# Antibody Fv mutations against thioredoxin

The target is thioredoxin from an Ignavibacteria bacterium: MNRLLIYFSLMMALVFSSCQNKAQNMDGQAQVSEFKLKPNLEIIQFHSEHRCQTCMDIEAMTKEAILPYRGIPFRLINVDDSNNKTISYEFRTAGTSLFIYDPVQGKKLDLTDFAFMNASDKEKFIKGLQKEIDNF

The starting Fv, with its heavy chain (HC) and light chain (LC) each numbered sequentially: VH: QVQLQESGPGLVAPSQSLSITCTVSGFSLTSSFVNWVRQPPGKGLEWLGMILTRGSTLYNSALKSRLSISKDNSKSQVFLKMNSLHTDDTARYYCARDNGSTFEYWGQGTTLTVSS VL: DIVLTQSPASLSASVGETVTITCRASGNIDIFLAWYQQKQGKSPQLLVYSASKLEDGVPSRFSGSGSGTQYSLKINSLQPEDFGSYYCQHDSSFPRTFGGGTKLEIK

Co-folded model of the target and the binder:
Amino acid sequence: MNRLLIYFSLMMALVFSSCQNKAQNMDGQAQVSEFKLKPNLEIIQFHSEHRCQTCMDIEAMTKEAILPYRGIPFRLINVDDSNNKTISYEFRTAGTSLFIYDPVQGKKLDLTDFAFMNASDKEKFIKGLQKEIDNF
Amino acid sequence: QVQLQESGPGLVAPSQSLSITCTVSGFSLTSSFVNWVRQPPGKGLEWLGMILTRGSTLYNSALKSRLSISKDNSKSQVFLKMNSLHTDDTARYYCARDNGSTFEYWGQGTTLTVSS
Amino acid sequence: DIVLTQSPASLSASVGETVTITCRASGNIDIFLAWYQQKQGKSPQLLVYSASKLEDGVPSRFSGSGSGTQYSLKINSLQPEDFGSYYCQHDSSFPRTFGGGTKLEIK
Repeated sequence: MNRLLIYFSLMMALVFSSCQNKAQNMDGQAQVSEFKLKPNLEIIQFHSEHRCQTCMDIEAMTKEAILPYRGIPFRLINVDDSNNKTISYEFRTAGTSLFIYDPVQGKKLDLTDFAFMNASDKEKFIKGLQKEIDNF
Repeated sequence: QVQLQESGPGLVAPSQSLSITCTVSGFSLTSSFVNWVRQPPGKGLEWLGMILTRGSTLYNSALKSRLSISKDNSKSQVFLKMNSLHTDDTARYYCARDNGSTFEYWGQGTTLTVSS
Repeated sequence: DIVLTQSPASLSASVGETVTITCRASGNIDIFLAWYQQKQGKSPQLLVYSASKLEDGVPSRFSGSGSGTQYSLKINSLQPEDFGSYYCQHDSSFPRTFGGGTKLEIK
């Protein structure tokens, strides 16, 4: 069995699939890549067991704000859960907080004050959070 | 152990300014919110304002023009300043840690008397 | 601002009785209401949060209920250490406000 012929046959199939997948993928990937791609970012909201209306509103608006971004996970972490002590300590948080986080670079941006001060203005919250994500 | 302790001048003349310090221990001011609440003698509780983890402030709108809240994270201190004191500002002043919705830890409070 | 109206303003009861105090909000605060106890000369202490959840260490004779604009704190089998003032407080919006208080005196 000729290994070079196998590689050439796989390469030709991938090139054909790539040309047809490029046409399909450019249609699908062009729409997907127009969603603001941030492959290394996470959004993390911490909260205590005692949640207020503002804490709930921040969660809902954050989930909405990240919809245009492909692949940004949102994590909701209860600091009073004993299983979350390590991550809560890593972020230096004991209650309600919001972060943009890059686990590869270890970069954290604390947006807690922004989130609280804008929680009653949905448009301002969403646009402001998206601006911080874009500039991160 | 989470603890908060207020200290202030005790007695101040009308039209002067108030400065009260809340010293905290058992938690970091970069990880929690601190609120100020006062209670006039024989009366109820009044929320004055709060300071958030990065130093943003929210104030009771009725008192906003006279209030200033600030903090020093390295000293574990939160400061309440109030200008243009009236006899109606006579009260016990508390600081309290905010867990995200409610005041789970309170200082013992410090009494301010505004009298000539 | 949300105004919280507590009722009654004062109340006398005997040890062993059951008492109920109420808090009415001027607008919908969903379930974002807390109850505090303040014994004379002491700081307020959290009893109930989220309308009905008991803070750790609070005796089970205390219970909170309500939603929307109407809330109650019930104390079953009143004990001598329960006398003092009770305050409701909302955290549905800013400013946070307290009710006017209910002074509970033991007969």

All structures here are computed models, and the binding outcomes drawn from them are predictions rather than measurements.

## HC F33I

The starting Fv serves as the first reference. In its CDR-H1, HC F33 rests against T112 and F116 on a target helix, and the mutation replaces it with isoleucine.

The variant ranks far worse than the reference. It yields no reliable bound pose, so its contacts cannot be described. Isoleucine is still hydrophobic, which suggests that this site needs the reach or flat face of the aromatic ring.

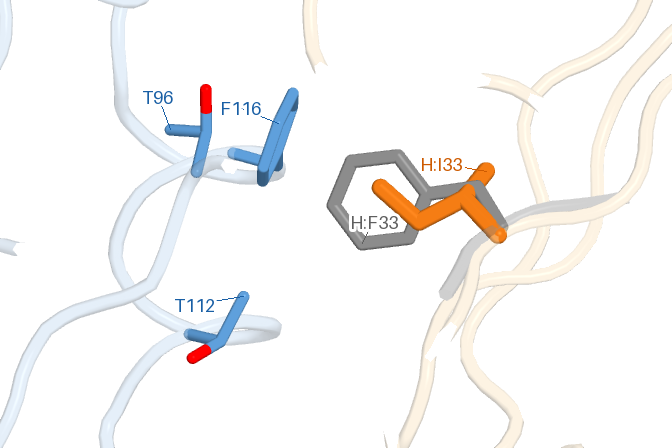
HC F33I, with the old side chain in gray, the new one in orange and target T96, T112 and F116 in blue. Only one of the repeated predictions is pictured each time, with dashes for its possible hydrogen bonds; the text follows the consensus of the predictions, so the two can differ.

## HC G100S

Serine replaces HC G100, a CDR-H3 residue that only grazes target S48, H50, C52 and T96.

This mutation is computed to be strongly unfavorable, and the Fv cannot be placed on the target with confidence. There may be no room for a side chain here, or the loop may need a backbone conformation that only glycine adopts easily.

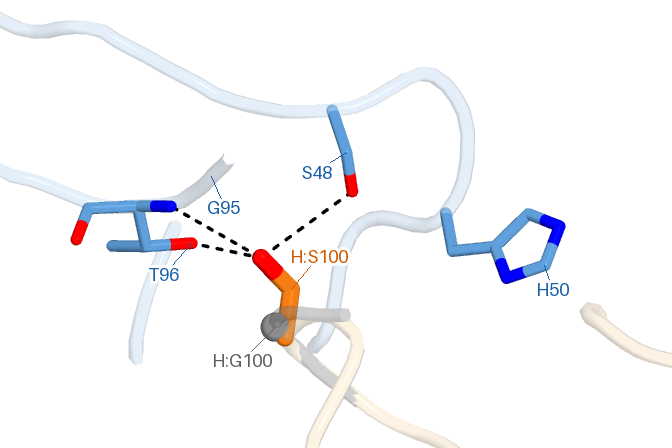
HC G100S beside target S48, H50, G95 and T96.

## HC L52G/F103D

HC L52 in CDR-H2 lies against target D113, F116 and M117, while HC F103 in CDR-H3 has no consistent contact with the target. They become glycine and aspartate, respectively.

The pair scores far below the reference and gives no dependable model of the complex. One mutation removes a nonpolar interface side chain and the other puts a charge in place of an aromatic ring. Either could be responsible, and this variant does not separate them.

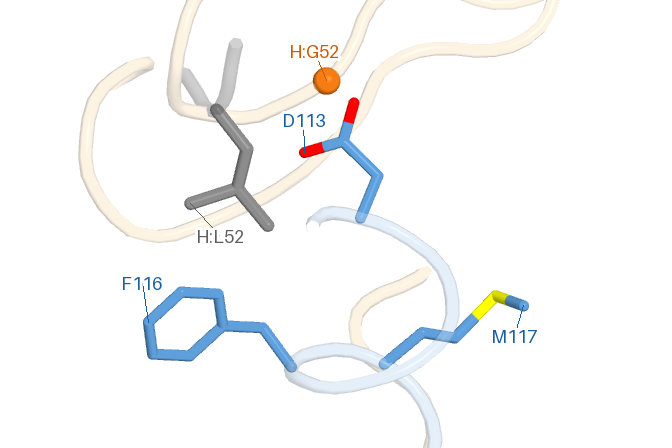
HC L52G with target D113, F116 and M117.

## LC I31T

LC I31 sits in CDR-L1 and makes no lasting target contact. The mutation substitutes threonine, which is also branched but smaller and more polar.

The variant ranks better and becomes the reference. LC T31 does not engage the target either, and elsewhere HC N99 loses its hydrogen bond to target H50. The contacts do not explain the gain.

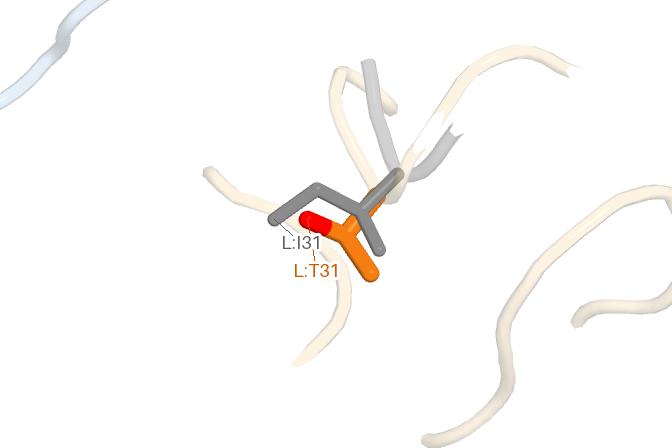
LC I31T, with no target residue near enough to be drawn.

## HC L52G

Here HC L52G is made alone, removing the side chain that meets target D113, F116 and M117.

It ranks far worse than the reference, again without a trustworthy pose. Losing this leucine is therefore enough for a large predicted penalty, probably because it covers a nonpolar part of the target helix. The separate effect of HC F103D remains unknown.

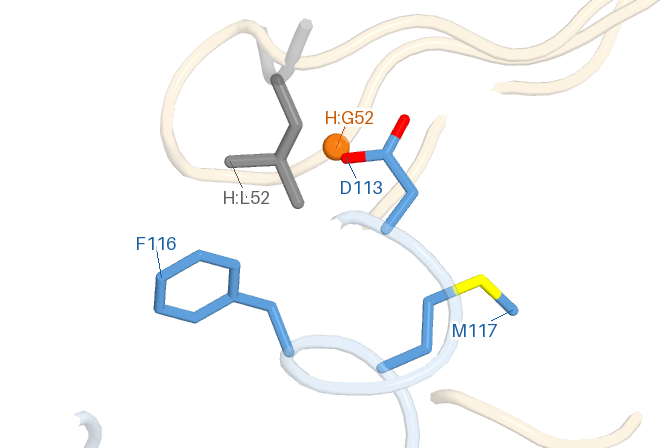
The single mutation HC L52G, shown with target D113, F116 and M117.

## HC T53L/N99L

Two polar residues become leucine. HC T53 in CDR-H2 hydrogen bonds to target D113 through both backbone and side chain, and HC N99 in CDR-H3 now only brushes target S48.

Together the mutations are computed to be favorable, and both are carried forward. HC L53 gives up the side-chain bond but keeps the backbone one and leans on target T112. HC L99 lies over target A94 and G95, and its backbone hydrogen bonds with that of target T96. HC F33 also gains contact with target T96. The added nonpolar contact and backbone pairing plausibly outweigh the lost hydroxyl, though neither mutation can be credited alone.

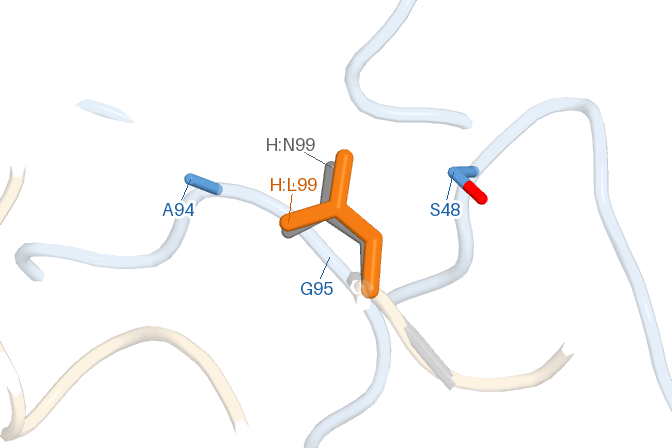
HC N99L near target S48, A94 and G95.

## LC D91I

In CDR-L3, LC D91 sits against target C52. This variant exchanges the aspartate for isoleucine.

It scores above the reference and takes its place. LC I91 touches the same cysteine, while HC S101 loses its contact with that residue. Cysteine is a fairly nonpolar neighbor, so a hydrocarbon side chain probably suits it better than a carboxylate, which is costly to shield from water.

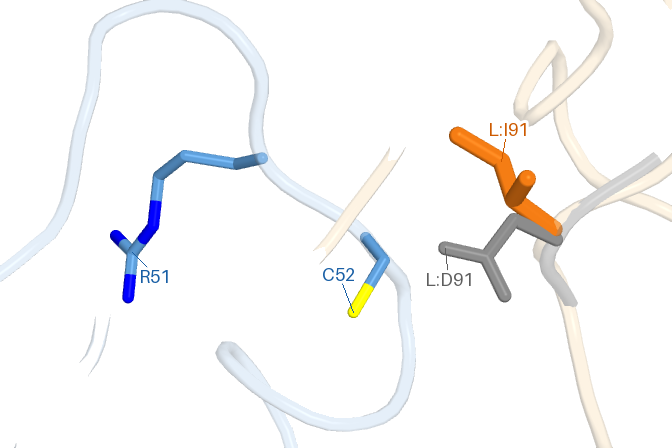
LC D91I next to target R51 and C52.

## HC R54Y

Tyrosine replaces HC R54, a CDR-H2 residue that lies along target D113 and donates a backbone hydrogen bond to it.

The variant ranks worse, so arginine stays. HC Y54 keeps both interactions and also reaches target D110, forming a hydrogen bond there. A likely reading is that a positive charge near these two target aspartates is worth more than the added contact.

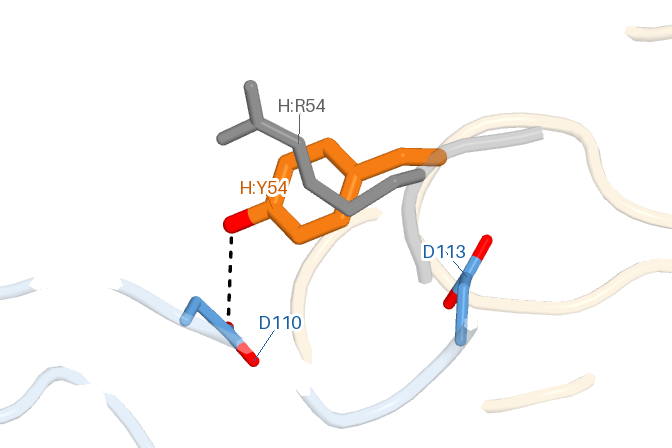
HC R54Y with target D110 and D113.

## HC F103L

HC F103, which has no stable contact with the target, changes to the smaller but still hydrophobic leucine.

The mutation is computed to be favorable and joins the reference. HC L103 also stays off the target, but its neighbor HC E104 gains a hydrogen bond to target H50. The benefit may be indirect, arising from a small adjustment in how CDR-H3 sits.

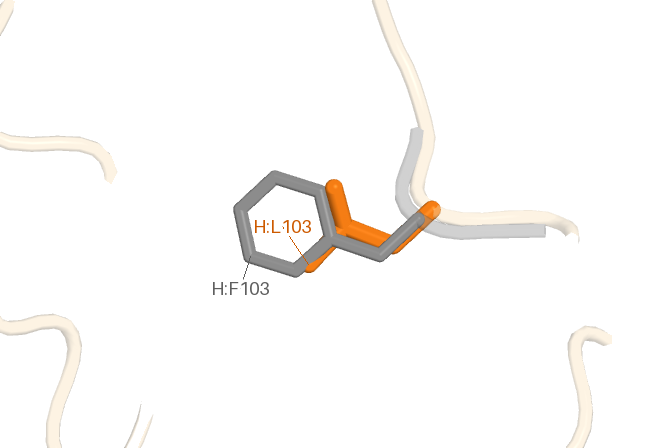
HC F103L, with no target residue within drawing distance.

## HC R54D

This mutation reverses the charge of HC R54, which contacts target D113 and bonds to it through the backbone.

The result scores far below the reference. HC D54 retains those contacts but brings a negative charge close to target D113, and HC G55 and HC S56 both lose their backbone bonds to that residue. HC F33 also loses touch with target T96. Repulsion probably unsettles the loop. This fits the tyrosine result: removing the positive charge is unfavorable, and reversing it is more so.

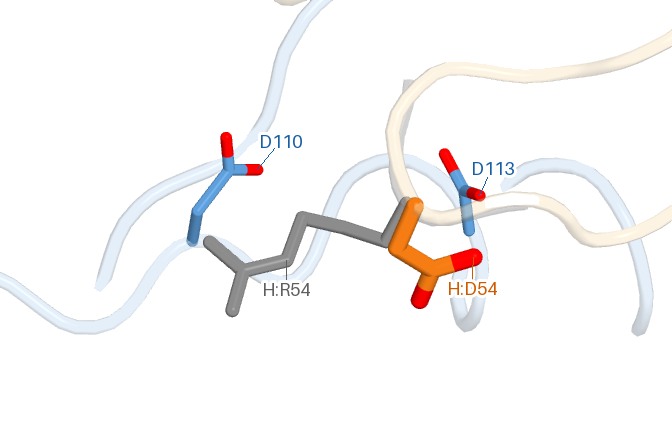
HC R54D alongside target D110 and D113.

## HC G55R

HC G55 contributes one of the CDR-H2 backbone hydrogen bonds to target D113. The variant places arginine here.

It ranks about level with the reference, which keeps its glycine. HC R55 preserves the backbone bond and adds no new contact. The position appears to tolerate a large side chain, but extra positive charge in this loop brings no evident benefit.

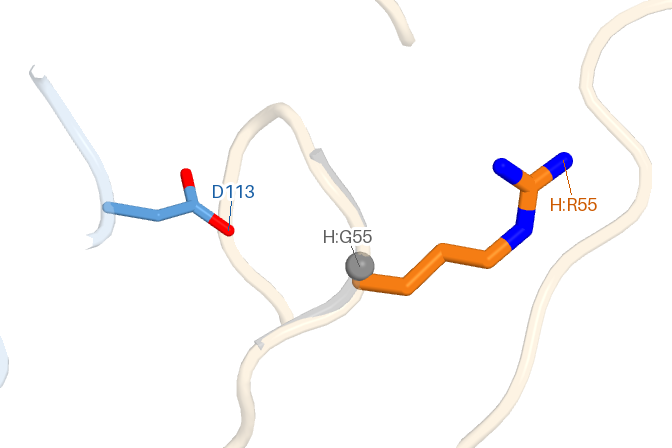
HC G55R and target D113.

## HC S101Q

In the current reference, HC S101 of CDR-H3 nestles against target H50 and R51 and hydrogen bonds to their backbone. Glutamine lengthens the side chain while keeping it polar.

The change is computed to be highly unfavorable. HC Q101 still touches target H50, but the hydrogen bonds and the contact with target R51 are gone. Serine's short reach seems to put its hydroxyl at a spot that the longer amide cannot occupy.

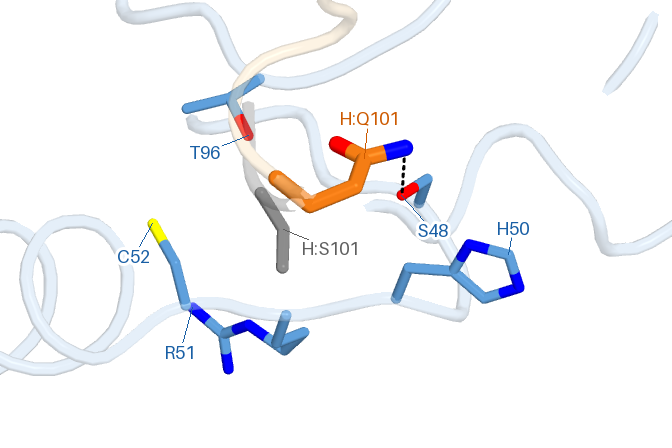
HC S101Q among target S48, H50, R51, C52 and T96.

## HC L53F

Phenylalanine replaces HC L53, which rests on target T112 and makes a backbone hydrogen bond to target D113.

The variant scores about the same as the reference, and leucine is retained. HC F53 makes the same contacts, while HC L99 loses its contact with target G95. Either hydrophobic side chain appears to serve, with no advantage from the larger ring.

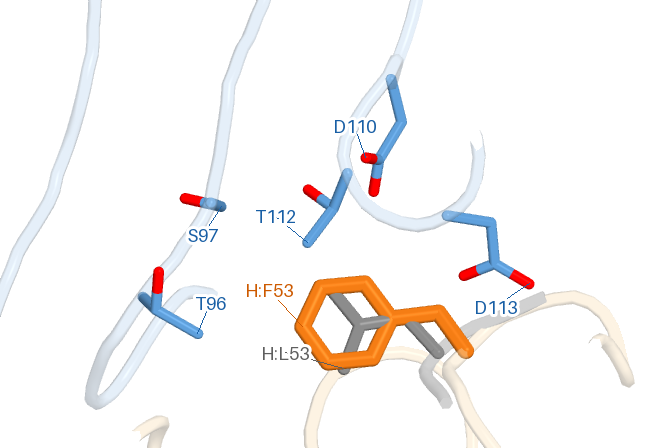
HC L53F with target T96, S97, D110, T112 and D113.

## HC S31L/LC Y49N

HC S31 in CDR-H1 skims the target loop from R92 to G95, and the framework residue LC Y49 lies against target E49 and H50. They become leucine and asparagine, respectively.

This combination ranks far worse than the reference. HC L31 contacts target R92, and LC N49 keeps target H50 but loses target E49. LC K53 gains contact with target H50, whereas HC S101 loses its close fit against that histidine and its bond to the target R51 backbone. HC L99 also parts from target G95. Removing the tyrosine ring may disturb the arrangement around the histidine, but the new leucine could also shift the Fv.

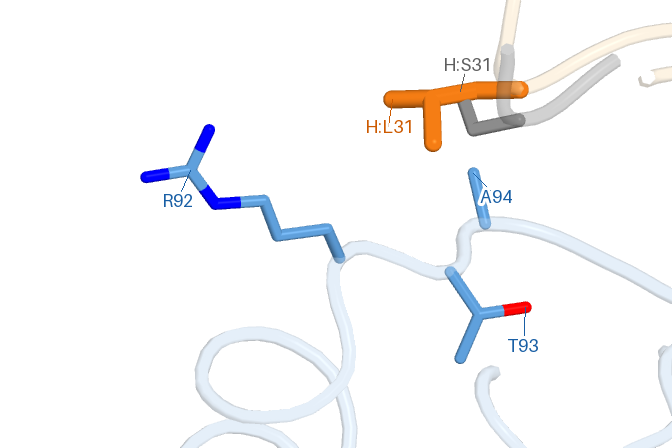
HC S31L by target R92, T93 and A94.

## HC L99H/LC F32Q

Histidine replaces HC L99, which covers target A94 and G95 and pairs with the backbone of target T96. Glutamine replaces LC F32 of CDR-L1, whose ring spans target R51, C52, Q53 and M56.

The variant scores far below the reference. HC H99 hydrogen bonds to the target A94 backbone but loses the leucine's contacts. LC Q32 touches target C52 and Q53 and bonds to the latter's backbone, yet no longer reaches target R51 or M56. HC S101 also loses its hold on target R51, and HC E104 its bond to target H50. The new polar bonds apparently do not make up for the lost fit, although the penalty cannot be assigned to either mutation.

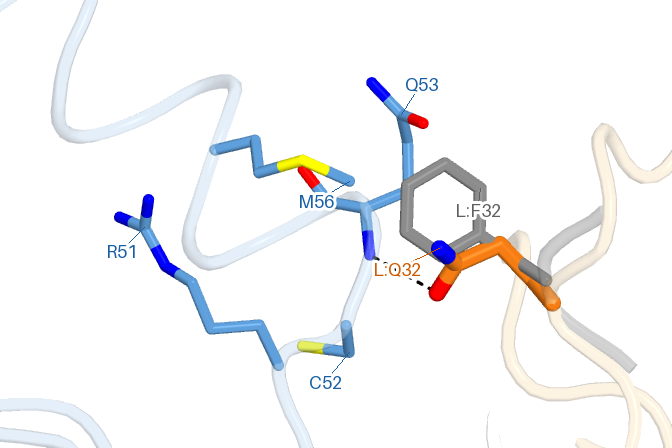
LC F32Q against target R51, C52, Q53 and M56.

## The final design and what the target favors

The best design overall carries HC T53L/N99L/F103L and LC I31T/D91I. It ranks far better than the starting Fv, and its interface is predicted with confidence.

Final sequence: VH: QVQLQESGPGLVAPSQSLSITCTVSGFSLTSSFVNWVRQPPGKGLEWLGMILLRGSTLYNSALKSRLSISKDNSKSQVFLKMNSLHTDDTARYYCARDLGSTLEYWGQGTTLTVSS VL: DIVLTQSPASLSASVGETVTITCRASGNIDTFLAWYQQKQGKSPQLLVYSASKLEDGVPSRFSGSGSGTQYSLKINSLQPEDFGSYYCQHISSFPRTFGGGTKLEIK

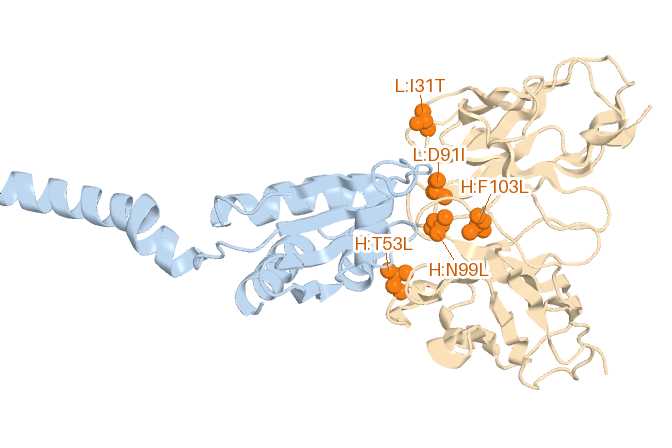
The final complex, with the target in pale blue, the binder in pale orange and side chains that differ from the start as orange spheres.

Along the target helix bearing T112, D113, F116 and M117, the predictions favor hydrophobic side chains around a polar anchor. HC F33 and HC L52 are the ones to preserve, and HC position 53 accepts leucine or phenylalanine. HC L58 and LC F94 add modeled contacts but are untested. The anchor is target D113, held by the backbone of HC residues 53 to 56 and the HC S56 hydroxyl, with arginine preferred at HC position 54.

At the target loop from A94 to T96, the best-ranked designs have leucine at HC position 99, though it is only ever changed alongside another residue. Around target H50 to M56, they keep HC G100 and HC S101 small, place nonpolar LC I91 against target C52, and retain the rings of LC F32 and LC Y49, which are likewise tested only in pairs. HC E104 and LC E55 supply hydrogen bonds to target H50. Outside direct contact, LC T31 and HC L103 are favored.

The predictions argue against trimming the hydrophobic side chains at HC positions 33 and 52, enlarging HC positions 100 and 101, placing negative charge beside target D113, and trading well-fitted nonpolar contacts for isolated hydrogen bonds.